# Substitutions in a minibinder against Helicobacter virulence-associated protein 2

The target is virulence-associated protein 2 from Helicobacter.

Target sequence: MKNRKALNFDLSTNELKKHFNSTAEAYSQIKIFMIENGFEHRQYSGYISKEPMNEREITKLVRKLNKQLSWLSTCVLNFDVTDIGEQHDLTHLLTGKKSKIAEFEISNESNEAKKTELIRKHR

Starting binder sequence: NPEEEQDASDRRLGRQMLAVLAKQLKKGGDPAYLFSELLDFVSHFKNPEIAREVIEEFLRLVAAQ

Predicted starting complex, target first:
Amino acid sequence: MKNRKALNFDLSTNELKKHFNSTAEAYSQIKIFMIENGFEHRQYSGYISKEPMNEREITKLVRKLNKQLSWLSTCVLNFDVTDIGEQHDLTHLLTGKKSKIAEFEISNESNEAKKTELIRKHR
Amino acid sequence: NPEEEQDASDRRLGRQMLAVLAKQLKKGGDPAYLFSELLDFVSHFKNPEIAREVIEEFLRLVAAQ
């Protein structure tokens, strides 16, 4: 079974300065790798795969990353991979009878809670 | 000269990013998304002229599609 993968990582600024005059260069190299390999940038320092990936594919990618960026293993504090859960099409809940009143009330209170929970589960 | 070394690094990174973005454009990647990522990428450059050169080259790549 394949899910889209979300990557998040933290790097040691102290270790990065041993390799780079500017630590921004490290994040630039990572971005180049990620975009080249089918990931798109998310908020903060996270990346998400454009397509679903199985465990073999993500493991191979991480090994490729480690090989291409020789400095990474000494600078990484953590590197997390998370499955983006099963996606459910809920469009029918929003586009049904064209109820403008229900749409307004949903956005004011309960829909914010539901959207937050839905976003955590899908995207 | 540290400033010249930083400019050389920024130019090298800019060329690498442009090569990747060119491949993504050929695969049908969204130019607006790729442009937004380029802008974020060059925002850390110390020399704004280098950032401008990279942006202009990307726009040429988009126009050539």

All structures and effects here are computed, not measured, with each effect inferred by comparing predicted interfaces.

## E5F, E37Q and F41Y

This triple mutant shows greatly reduced predicted binding. In the starting binder, Glu5 grazes target Asn21, Glu37 forms a salt bridge with target Lys31 and rests on Ile35, and Phe41 lies against target Ser28, Lys31 and Ile32. The mutant cannot be placed reliably on the target, so no one substitution can be blamed. The starting sequence remains the working design.

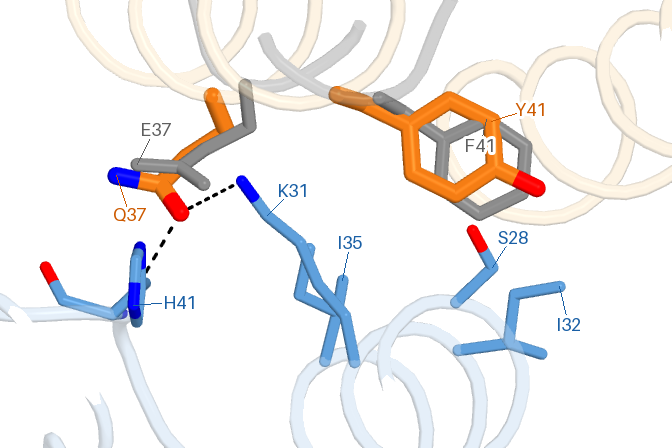
E37Q and F41Y, with old side chains in gray, new ones in orange, and target Ser28, Lys31, Ile32, Ile35 and His41 in blue. Each close-up shows one of several predicted models, with close polar atoms joined by dashes; the text goes by what most predictions agree on, which may be fewer bonds.

## L13F

Once L13F is made, the binder is predicted to hold the target more loosely. Leu13, on the binder's first helix, sits against target Glu25 and Ser28. The phenylalanine keeps Glu25 but trades Ser28 for Gln29, suggesting that the larger ring cannot settle where leucine does. Leu13 stays.

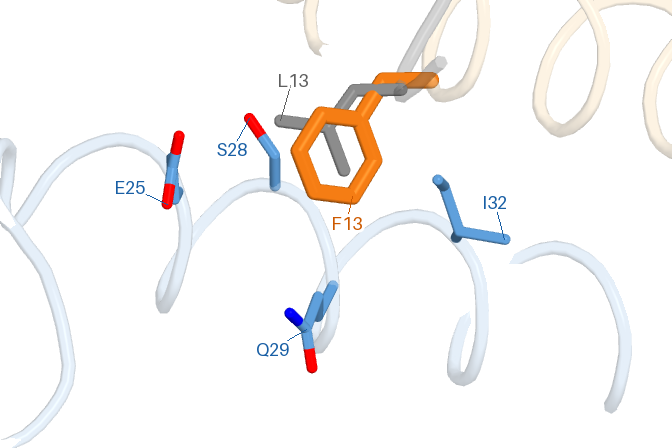
L13F beside target Glu25, Ser28, Gln29 and Ile32.

## S36R

The S36R mutant is computed to bind more tightly than the working design, and replaces it. Neither serine nor arginine at this second-helix position touches the target consistently, so the contacts do not explain the gain.

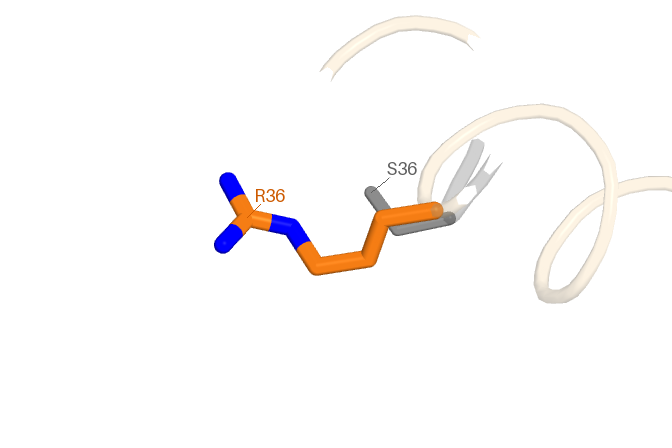
S36R, with no target residue near enough to draw.

## S9V, Q24L and H44D

With S9V, Q24L and H44D in place, the binder outperforms the working design in the prediction, and all three are carried forward. Position 9 exchanges a hydrogen bond to target Glu25 for packing against it. Leu24 settles on target Ile35, which the glutamine by now only brushes, while position 44 gives up its contact with target Ala24.

Elsewhere, binder Lys23 gains a salt bridge to target Glu36, and binder Asp40 gains a hydrogen bond to target His41 as binder Tyr33 loses its own to that residue's backbone. Leucine against isoleucine is a plausible hydrophobic gain, but this mutant alone cannot assign credit.

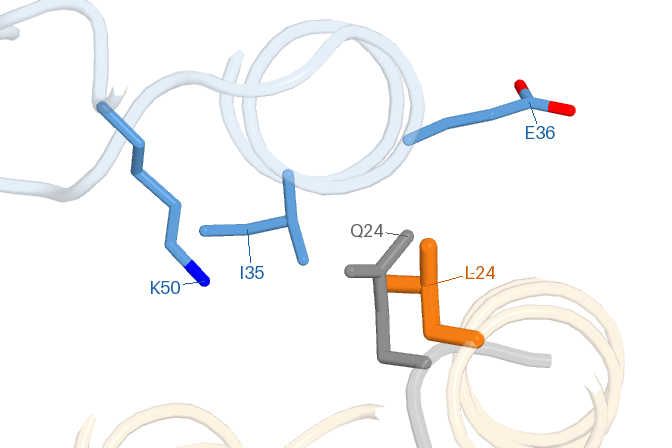
Q24L beside target Ile35, Glu36 and Lys50.

## E37D

E37D is expected to make little difference to binding, and is not kept. The shorter acid still rests on target Ile35 but switches its salt bridge from target Lys31 to Lys50, while binder Val20 loses touch with Ile35. One ion pair may simply compensate for the other.

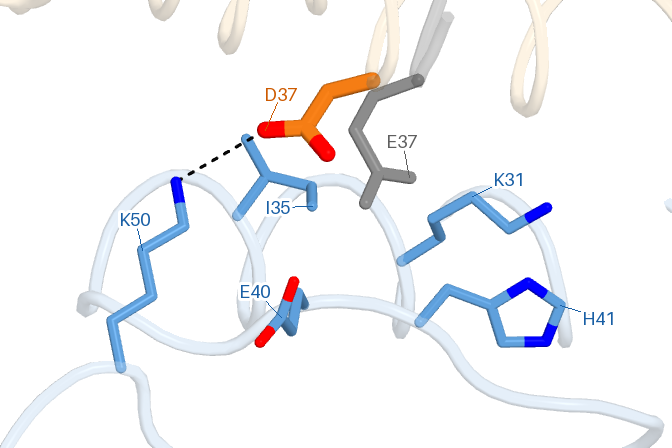
E37D among target Lys31, Ile35, Glu40, His41 and Lys50.

## R12Y, K23R and D40E

As for R12Y, K23R and D40E together, modelled binding is weaker, and the set is dropped. The two conservative substitutions preserve their partners: target Glu36 for Arg23, and target Lys31 and His41 for Glu40. Tyr12 loses the arginine's salt bridge to target Glu25 and finds nothing stable in return. That is the likeliest cause, although it is not tested alone.

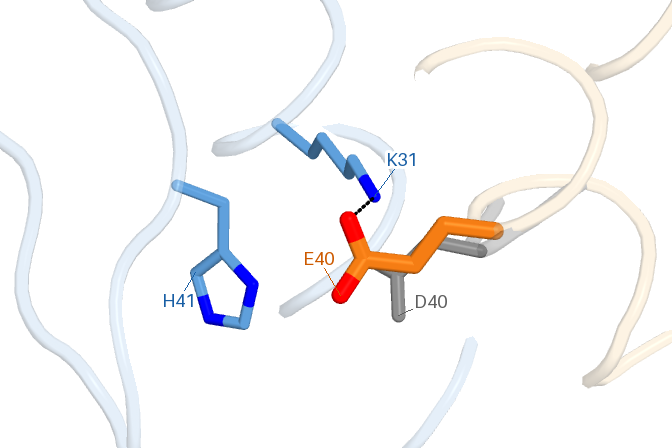
D40E beside target Lys31 and His41.

## V20A

The V20A mutant shows essentially unchanged predicted binding. Alanine keeps the valine's contact with target Glu36 but no longer reaches Ile35. Binder Leu24 picks up Glu36, and binder Asp40 loses its hydrogen bond to target His41. The valine's extra bulk seems dispensable, but with nothing gained, Val20 stays.

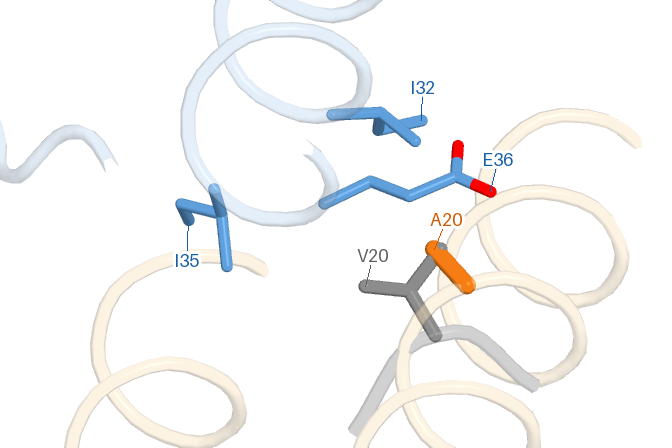
V20A beside target Ile32, Ile35 and Glu36.

## Q6M

Once Q6M is introduced, the binder is predicted to bind about as before. Gln6 only skims target Ser22 and methionine makes no lasting contact, as befits a position at the rim of the interface. The working design keeps glutamine.

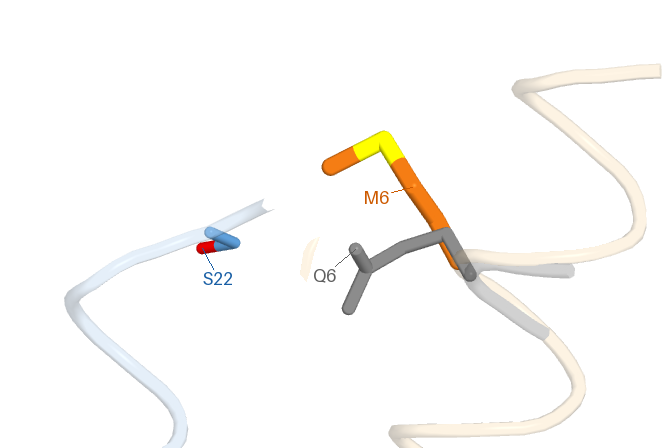
Q6M near target Ser22.

## L24F

The L24F mutant is computed to bind less tightly than the working design. Phenylalanine keeps the leucine's contact with target Ile35 and adds Glu36, so touching more is not enough. A bulky aromatic ring may fit poorly beside that acidic side chain. Leu24 is retained.

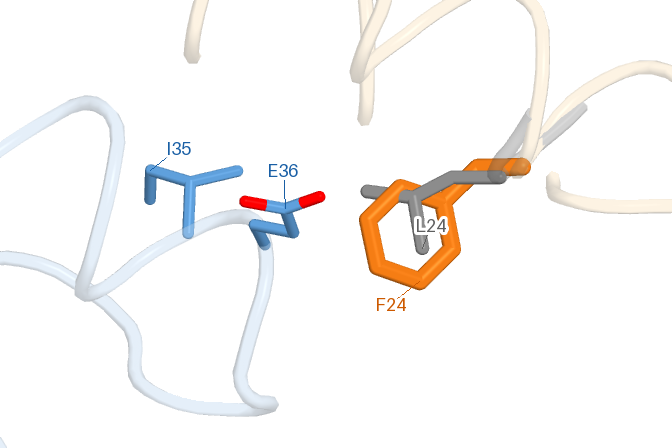
L24F beside target Ile35 and Glu36.

## M17R

With M17R in place, the binder falls far below the working design in predicted binding. Met17 lies on target Ile32, whereas the mutant has no dependable bound arrangement from which to read contacts. Presumably this hydrophobic spot cannot accommodate a long, charged side chain that is costly to strip of water. Met17 stays.

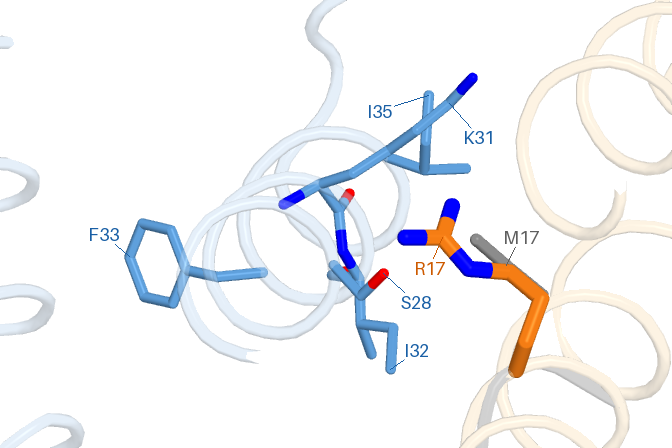
M17R, laid onto the earlier design's pose, with target Ser28, Lys31, Ile32, Phe33 and Ile35.

## V20L

V20L is expected to impair binding severely, and is discarded. Leucine keeps the valine's contacts with target Ile35 and Glu36 and extends to Ile32, while binder Met17 loses its hold on that same isoleucine. Since alanine is tolerated here, the likely problem is size, with leucine crowding out the methionine.

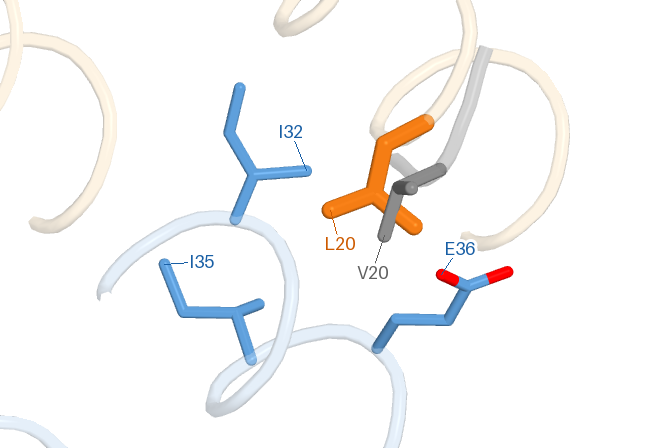
V20L beside target Ile32, Ile35 and Glu36.

## V9R, M17I and Y33Q

For V9R, M17I and Y33Q combined, the prediction is looser binding, and none is kept. Arg9 lies against target Glu25 as valine does, without forming a salt bridge. Position 17 shifts from target Ile32 to Ile35, and position 33 keeps target Lys50 but loses Glu40.

Binder Glu37 gains a salt bridge to target Lys50, but binder Leu13 and Val20 come away from target Glu25 and Ile35, respectively. The packing of the first helix looks disturbed, though the three effects cannot be separated.

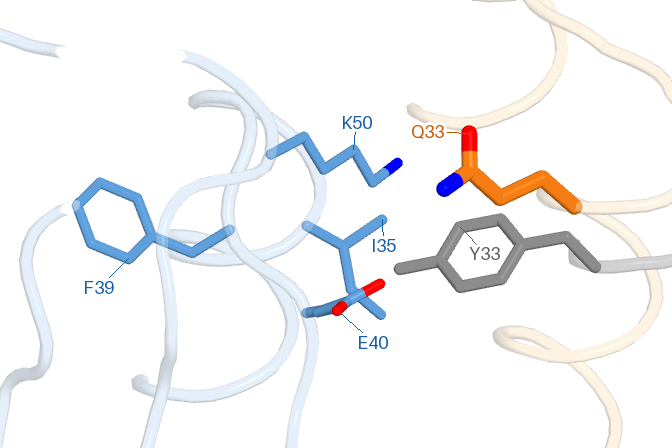
Y33Q among target Ile35, Phe39, Glu40 and Lys50.

## L24Q

The L24Q mutant, which restores the original residue, shows reduced predicted binding. Glutamine replaces the packing on target Ile35 with hydrogen bonds to its backbone and to target Lys50. Target His41 changes hydrogen-bond partner from binder Asp40 to Tyr33, and target Lys31 gains packing from binder Met17 and Glu37 while losing Phe41.

This reversion isolates position 24 and supports keeping leucine. Nonpolar contact may be worth more here than hydrogen bonds that must compete with water.

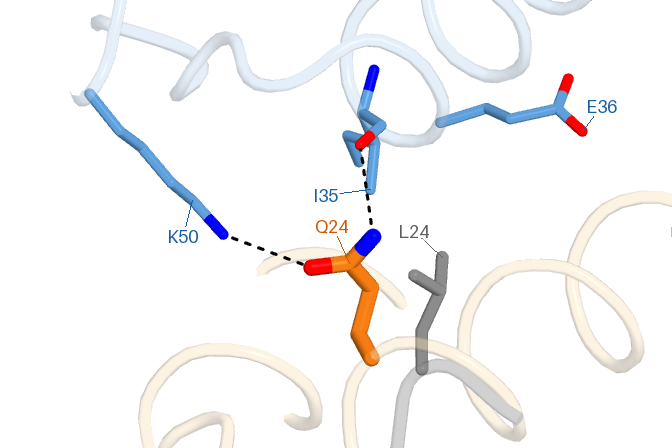
L24Q beside target Ile35, Glu36 and Lys50.

## L39R

Once L39R is made, the binder is predicted to grip the target more tightly, and this becomes the working design. Leu39 has no consistent target contact and arginine only just reaches target His122, but binder Phe35 now packs against that histidine. The benefit may therefore be indirect, through better seating of the second helix.

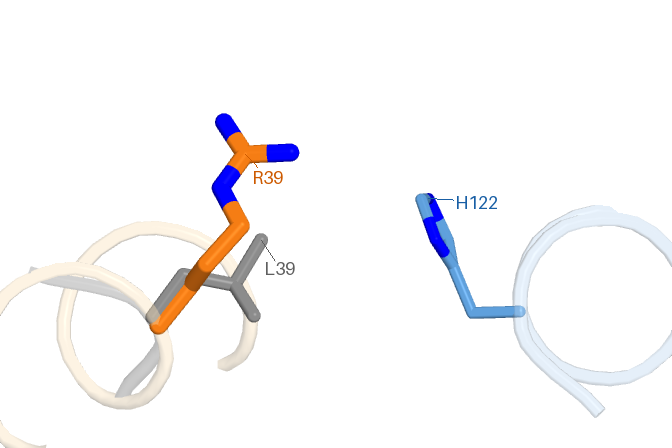
L39R near target His122, with the old binder laid onto the new pose.

## Q16R, A22G and L24Q

The mutant carrying Q16R, A22G and L24Q is computed to bind far less tightly than the working design, and is set aside. Arg16 lies on target Ile32, which glutamine only grazes, position 22 stays clear of the target, and Gln24 again trades packing for a hydrogen bond to the backbone of target Ile35.

Binder Tyr33 gains a hydrogen bond to target Glu40, but binder Lys23, Phe35 and Glu37 lose their contacts with target Glu36, His122 and Ile35, respectively. L24Q is unfavorable alone, and glycine may add to the cost by destabilizing the helix, but the shares are unknown.

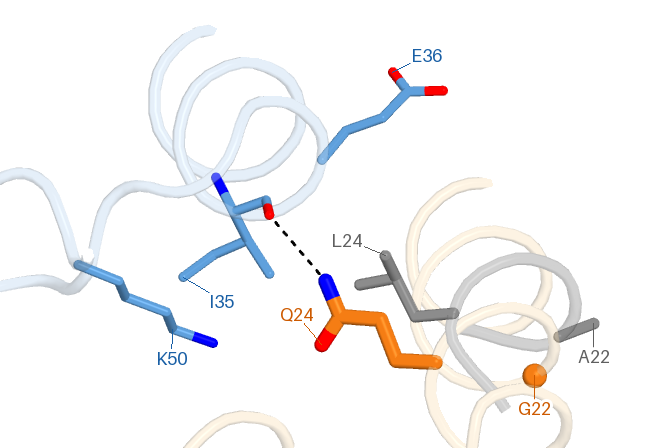
L24Q and A22G, with target Ile35, Glu36 and Lys50.

## Q16M, D40M and F41W

With Q16M, D40M and F41W in place, predicted binding falls far short of the working design, which stands. Met16, like glutamine, hardly meets target Ile32. Met40 forfeits the salt bridge to target Lys31, while Trp41 keeps the phenylalanine's packing on target Ser28, Lys31 and Ile32 and adds a hydrogen bond to Ser28. The missing charge, the larger ring or both could be responsible.

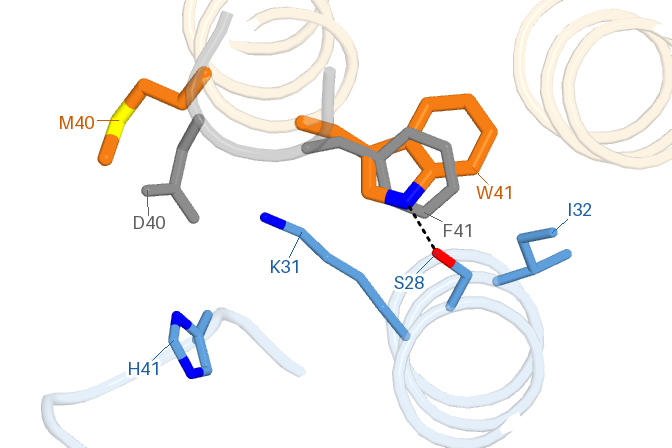
F41W and D40M beside target Ser28, Lys31, Ile32 and His41.

## E37L

E37L is expected to leave binding about the same, and is not adopted. Leucine keeps the contact with target Ile35 but loses the salt bridge to Lys31, and binder Met17 moves onto Ile35 as binder Leu24 leaves it. Together with E37D, this suggests that the ion pair is dispensable, perhaps because binder Asp40 also pairs with that lysine.

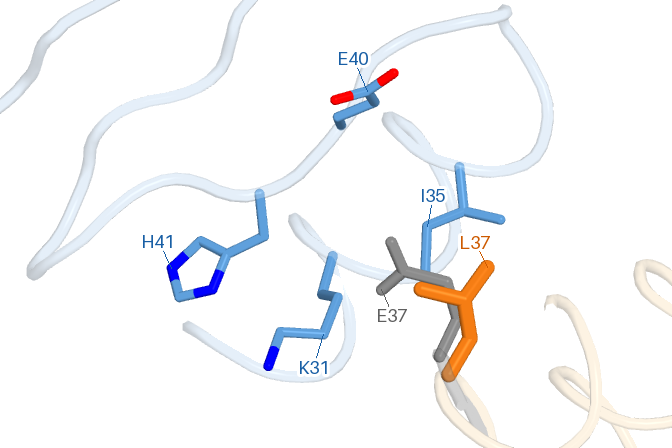
E37L among target Lys31, Ile35, Glu40 and His41.

## The resulting design and what the target favors

The best design carries S9V, Q24L, S36R, L39R and H44D. It has a confidently modelled interface and is predicted to bind far better than the starting binder.

Final binder sequence: NPEEEQDAVDRRLGRQMLAVLAKLLKKGGDPAYLFRELRDFVSDFKNPEIAREVIEEFLRLVAAQ

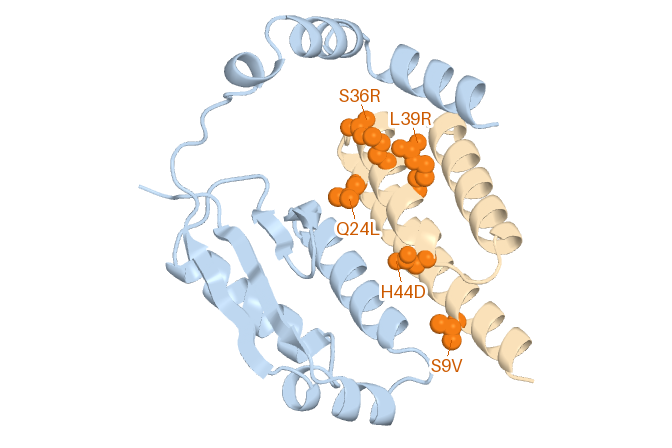
The whole final complex, with the target in pale blue, the binder in pale orange and side chains that differ from the start as orange spheres.

The predictions favor nonpolar side chains of well-matched size along the target helix bearing Ser28, Ile32 and Ile35. On the binder, that means leucine at 13 and 24, methionine at 17, and valine or alanine at 20. Binder Phe41 completes this surface, though its replacements are tested only in combination.

Around this core, the favored design pairs binder Arg12 with target Glu25, binder Lys23 with target Glu36, and binder Asp40 with target Lys31. Binder Tyr33 rests on target Lys50, and positions 6 and 37 tolerate the substitutions tried. A further patch, not directly probed, sets binder Asp30, Pro31, Phe35, Leu59 and Val62 against the target helix spanning Lys114 to His122. Arginines at binder positions 36 and 39 are favored despite making little or no direct contact.

The predictions argue against arginine at 17, leucine at 20, phenylalanine at 13 or 24, and glutamine at 24. More tentatively, they also argue against removing the charges at 12 and 40.